A phenylalanine, the last of three clustered almost side by side, marks an aromatic loop on our target, an SCP-like extracellular protein from Methylococcaceae.

Target sequence: MKRILSMLIVYLGLAHYPVAADIGAPPDIRAAELERQIHQQINRVRQNHGLSQLDRDELLAAIARKHSSDMASFHFFNHTNLQGEGPVERAKNLGWNKKKQHDSNTWIIGPGENIFMNNLYDKVVTIKENGVAVKKEYVWKTQQEIAQSTVQGWMDSPPHRKNILSPNYDQQGIGVAISGHEIYVTEDMF

Starting minibinder, 64 residues: MDNKEFRETLEVFYQAFYKAKKEGDLEEFEKILNELKEFVEEVGGRDFAKKGYETFKKIYEKMK

A model of the two together, with the target as the first chain:
Amino acid sequence: MKRILSMLIVYLGLAHYPVAADIGAPPDIRAAELERQIHQQINRVRQNHGLSQLDRDELLAAIARKHSSDMASFHFFNHTNLQGEGPVERAKNLGWNKKKQHDSNTWIIGPGENIFMNNLYDKVVTIKENGVAVKKEYVWKTQQEIAQSTVQGWMDSPPHRKNILSPNYDQQGIGVAISGHEIYVTEDMF
Amino acid sequence: MDNKEFRETLEVFYQAFYKAKKEGDLEEFEKILNELKEFVEEVGGRDFAKKGYETFKKIYEKMK
Repeated sequence: MKRILSMLIVYLGLAHYPVAADIGAPPDIRAAELERQIHQQINRVRQNHGLSQLDRDELLAAIARKHSSDMASFHFFNHTNLQGEGPVERAKNLGWNKKKQHDSNTWIIGPGENIFMNNLYDKVVTIKENGVAVKKEYVWKTQQEIAQSTVQGWMDSPPHRKNILSPNYDQQGIGVAISGHEIYVTEDMF
Repeated sequence: MDNKEFRETLEVFYQAFYKAKKEGDLEEFEKILNELKEFVEEVGGRDFAKKGYETFKKIYEKMK
């Protein structure tokens, strides 16, 4: 009985046809550069929607990197870590102490968050001989394509898009981590 | 299964695991673990799902 899978709402987003994928070597991911690229693309999206740019905050970046590192190291994908801590509690544990007024009676005391799992490849083909897997062939993404597809993946998702386009945020931090051929991205905003 | 569906499915599994663990519901945790095991076989060779199963199986054994 697949109760968990039956509760999944499958939106088949129509696939946009990709640019030609790089068939060569796997991408040489430079984490800090990828984080800057994602930060810049988010701000480009915000500017195109008439919003102010988000400043990079070093503590939010550290909070985001730790979560991406945990997801990559312990192989989970969730806002809540294995200790039961969400973004607000994780931020507090790393020294976040800012709050801001949302309206007359409510306060924001920790970051909003987006997470993403991307692949270093567009496509992988398993080659079998006599029913036994003998080789995998990958069609690799570039680092720029990883940054672009991460931000586009968030923008194609209404809750994530709402976070990116919120006028209530003025700073963010981006953190990435790699496990195998997958990359985990966290965006924390305040 | 495409990457979006894979991510969303894992997120559903993780939410269910955390709810069961928070409530101390060992029986529900085991049911979810069995469902994740089936999912690992269905997606065939996505190491992240297999390693995630191993992580939550270890948590289950500590809860027993």

All structures and binding effects here are computed rather than measured. Each trial alters the parent, meaning the best binder so far.

Does K4L make the binder hold the target more tightly or more loosely?

Result: More loosely, by prediction. Neither the lysine nor the leucine version of helix 1 yields a reliable complex, so contacts cannot explain why.

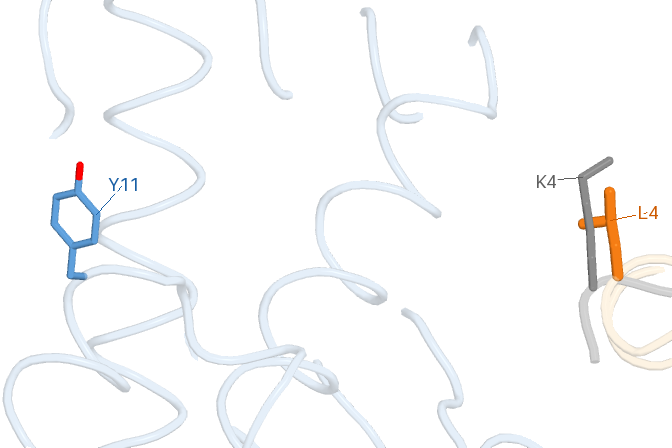
K4L near target Y11, with the old side chain gray, the new one orange and the target blue. Here and below, any dashes link polar atoms that lie close in one sampled model; the text follows the consensus of the predictions, so the two can differ.

Would T9E bind more weakly than the parent, or more strongly?

Result: Probably neither; the predictions are roughly equal. The glutamate grazes target R3 and I4, while the parent, which stays, has no dependable placement to compare.

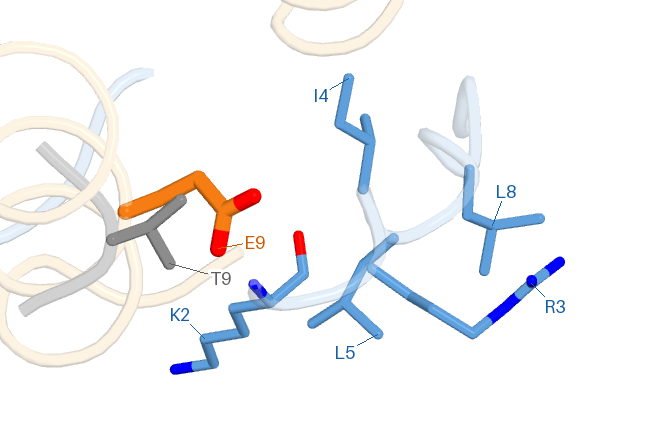
T9E with target R3, I4 and their neighbors.

What does F48P do to affinity?

Result: Predicted affinity increases, and F48P is kept. The previously unplaced binder now rests P48 against target M117 and E182. Proline often suits a helix's first turn, so it may help shape the start of helix 3.

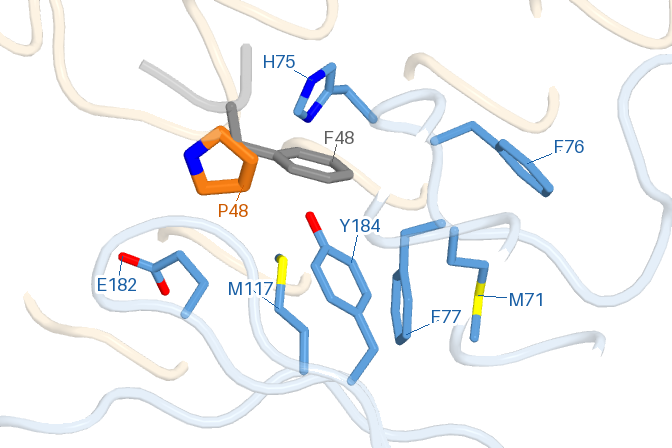
F48P with target residues including M117, E182 and Y184.

Is the hold tighter or looser with K21E?

Result: Much looser in the model, so the parent stays. Its lysine in helix 1 only brushes target L82, yet the glutamate variant has no reliable placement. Charge reversal may be responsible, though so faint a contact explains little.

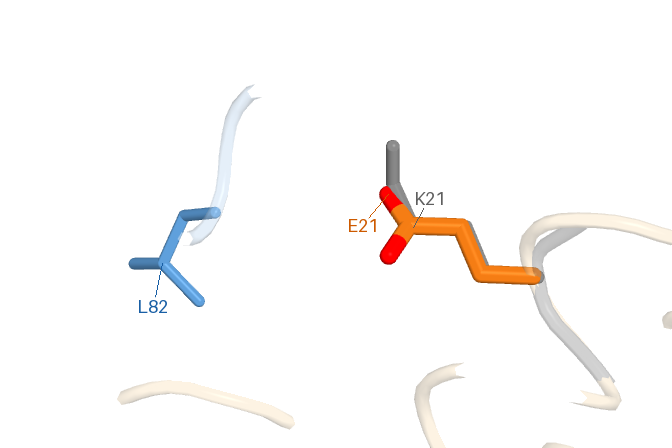
K21E laid onto the parent's pose beside target L82.

Would D47Y weaken binding or strengthen it?

Result: It is expected to weaken it greatly, and is dropped. The aspartate in helix 3 hardly reaches target E182, and with tyrosine the docking becomes uncertain. The contacts do not account for the loss.

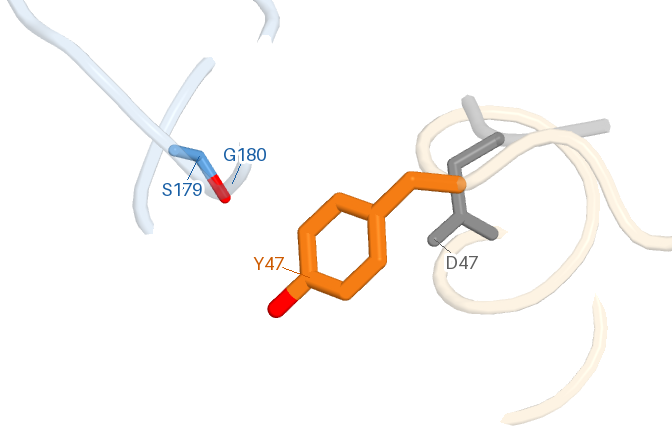
D47Y near target S179 and G180.

How does N3H affect affinity?

Result: Computed affinity rises, and N3H is carried forward. Like asparagine, this helix 1 histidine lies against target N119 and hydrogen-bonds to it, but it also reaches target Y121. The added ring contact may outweigh the loss of binder R46's hydrogen bond to that tyrosine.

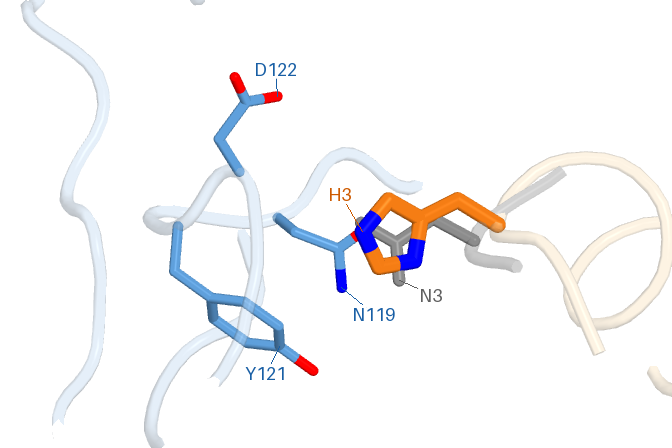
N3H with target N119, Y121 and D122.

Do Y14L, Q15H and K51Q together tighten or loosen binding?

Result: They are predicted to loosen it sharply, and none is kept. In the parent, Y14 lies against target F76, F77 and N78, Q15 hydrogen-bonds to target N78, and K51 leans on target H75. The variant cannot be placed reliably, and no single substitution can be blamed.

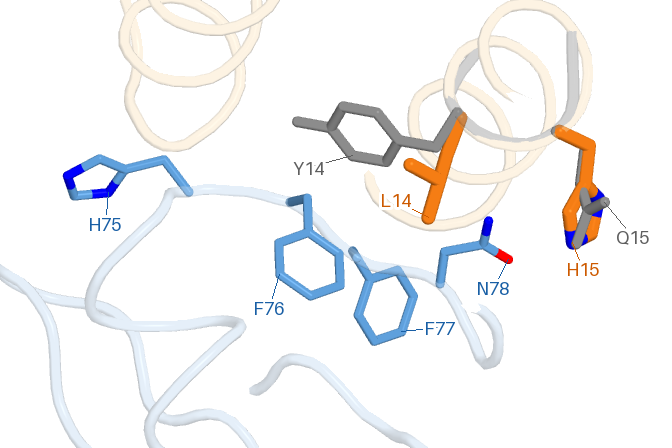
Y14L and Q15H laid onto the parent's pose by target H75, F76, F77 and N78.

Would K51H alone bind more weakly or more strongly?

Result: Far more weakly, the prediction says, so K51 stays. Its contact with target H75 gives way to an uncertain complex. A long, flexible, positive side chain may fit here in a way a short ring cannot.

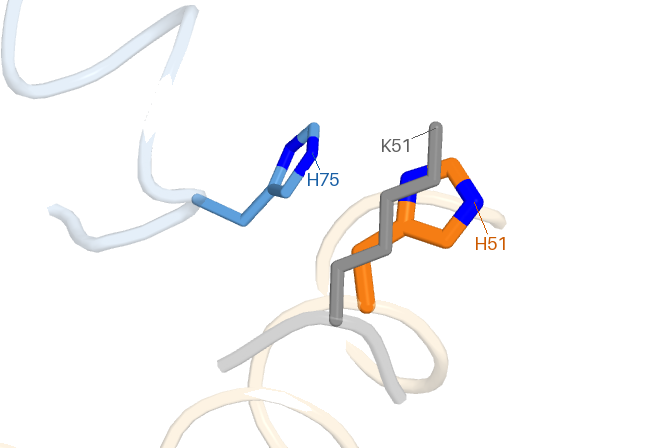
K51H beside target H75.

What is the effect of Y18L on affinity?

Result: Modelled affinity increases, and Y18L joins the parent. Both side chains meet target T80 from helix 1. Binder Y14 now also touches T80 and hydrogen-bonds to the target backbone at T80 and N81, suggesting that the smaller leucine lets it settle into the loop. Meanwhile, binder H3, Y14 and F56 lose their packing with target Y121, F77 and F76, respectively.

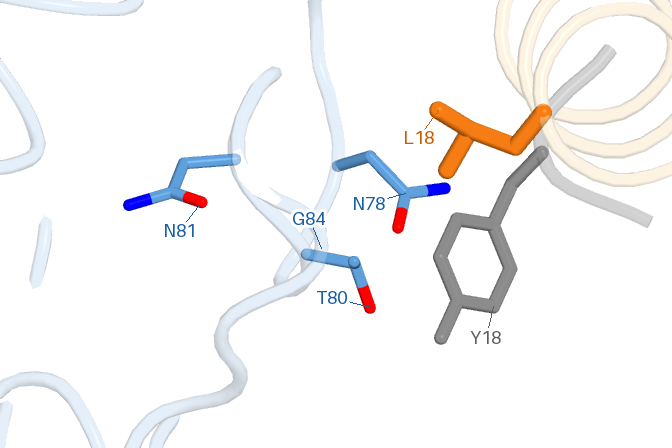
Y18L with target N78, T80, N81 and G84.

Does a variant with E11Q, K31I and L36Y bind more tightly or more loosely?

Result: More tightly, as computed, and all three are kept. Glutamine sits against target F77 as glutamate did, while binder positions 31 and 36, in helix 2, make no lasting target contact before or after. Binder L10 gains contact with target M117, R7 loses its hydrogen bond to that residue's backbone, and F56 leaves target L82. A neutral amide may suit the aromatic neighbor better than a charge, but the credit cannot be divided.

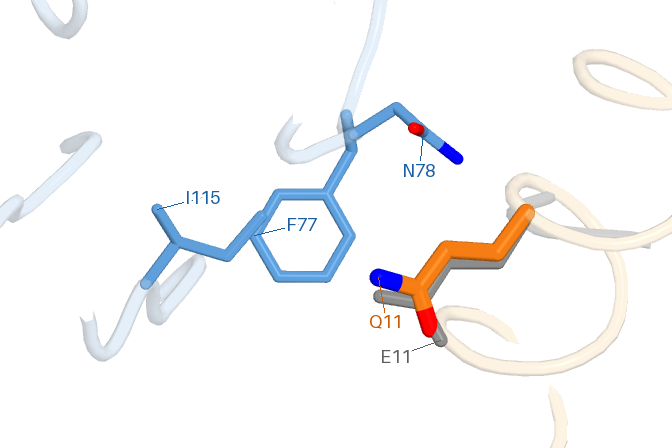
E11Q with target F77, N78 and I115.

Would H3Y, Q11N and I59L make binding weaker or stronger?

Result: Neither, it seems; predicted binding is about equal, and the parent stays. Where H3 engages target N119, Y3 spreads over target M117, N118, N119 and E182, hydrogen-bonding to E182 and the N118 backbone. Binder N11 trades packing against target F77 for hydrogen bonds to its backbone and to target N78, while L59 loses isoleucine's faint touch on target L82.

Elsewhere, binder R7 regains its backbone bond to target M117 and D47 escapes the like charge of target E182, but F6 and Y14 lose packing with target M117 and T80, respectively. Gains and losses may cancel.

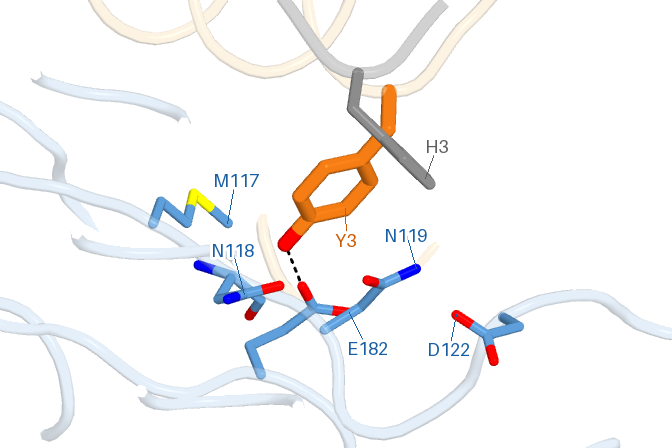
H3Y with target M117, N118, N119, D122 and E182.

How does affinity respond to D47G?

Result: Predicted affinity falls steeply, so D47 stays. The aspartate lies near the similarly negative target E182, yet removing it leaves the docking uncertain. Since tyrosine also fares badly, aspartate may matter for stabilizing the start of helix 3.

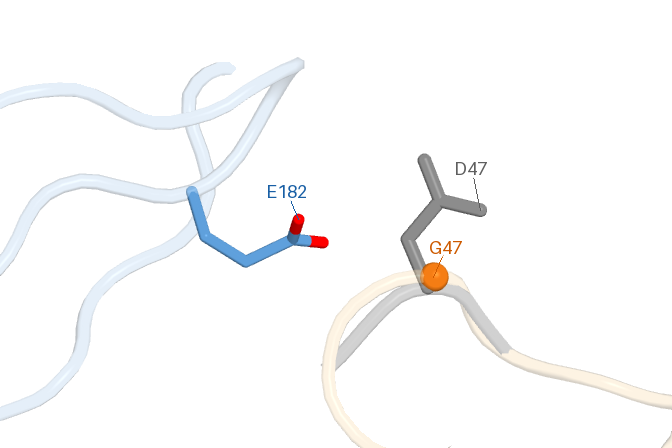
D47G laid onto the parent's pose near target E182.

Does R7D give a tighter hold or a looser one?

Result: A far looser one in the model, and it is dropped. Arginine stretches from helix 1 across target F77, F116 and M117, whereas the aspartate variant finds no convincing position. A short, charged side chain probably cannot cover this hydrophobic patch.

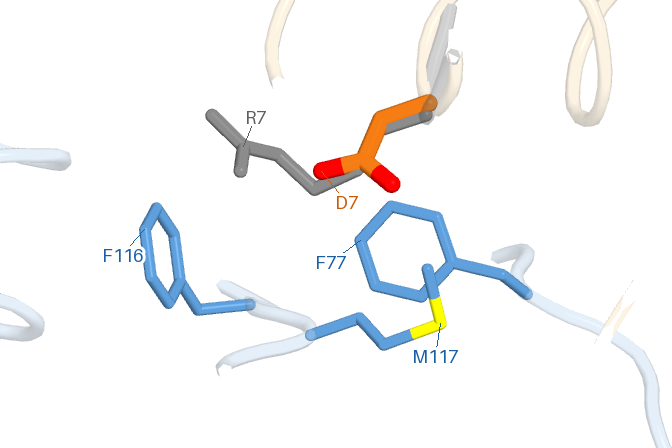
R7D laid onto the parent's pose with target F77, F116 and M117.

Would H3E be the weaker binder or the stronger?

Result: Much the weaker, by prediction, so H3 stays. Histidine's packing and hydrogen bond with target N119 give way to an unreliable complex. Asparagine, histidine and tyrosine are all accommodated here, so negative charge is a plausible cause.

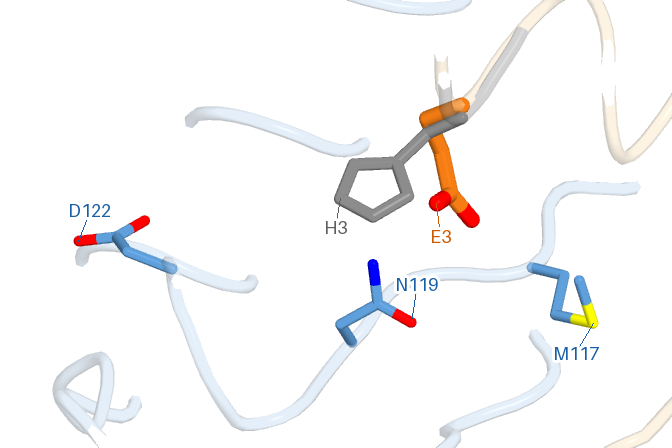
H3E laid onto the parent's pose with target M117, N119 and D122.

What happens to affinity with R46Q?

Result: Computed affinity drops greatly, and the parent stays. The arginine, in a binder loop, only skims target N119 and Y121. Glutamine keeps no consistent contact and the binder docks differently, a shift those light contacts do not readily explain.

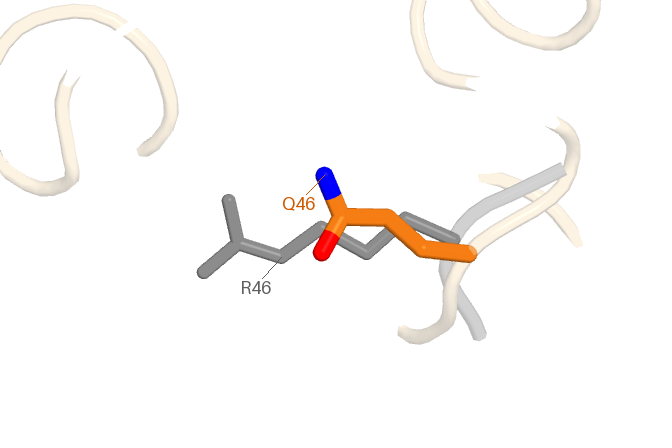
R46Q with the parent laid onto the new pose and no target residue close enough to draw.

The best design overall carries N3H, E11Q, Y18L, K31I, L36Y and F48P. It is predicted to bind far better than the start, with a confidently modelled interface.

Its sequence: MDHKEFRETLQVFYQAFLKAKKEGDLEEFEIILNEYKEFVEEVGGRDPAKKGYETFKKIYEKMK

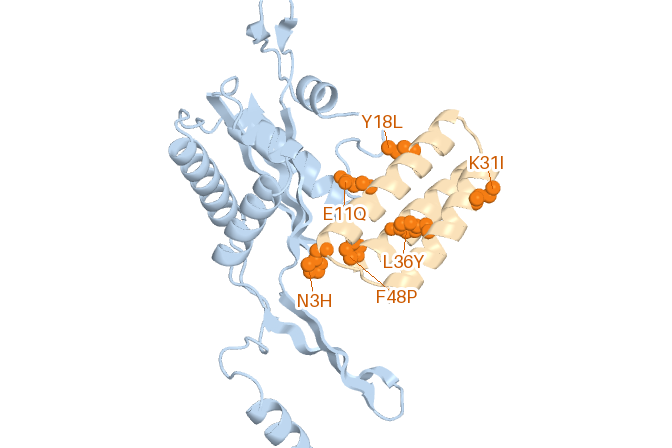
The final complex, with the target pale blue, the binder pale orange and side chains that differ from the start as orange spheres.

The predictions favor a binder whose first helix spans the target's aromatic loop and the strand around target M117. On the binder, that means a hydrogen-bonding ring at position 3, hydrophobic F6 and L10, and a long arginine at 7. Along the target loop, the best design offers glutamines at 11 and 15, a tyrosine at 14 that both packs and bonds to the backbone, leucine at 18, and K21 bonding to the backbone of target L82. Helix 3 adds P48 against target M117 and E182, K51 against target H75, and T55 bonding to the backbone of target F74.

The predictions disfavor acidic residues at binder positions 3, 7 and 21, and histidine at 51. They also favor keeping binder R46 and D47, however dispensable their contacts make them look.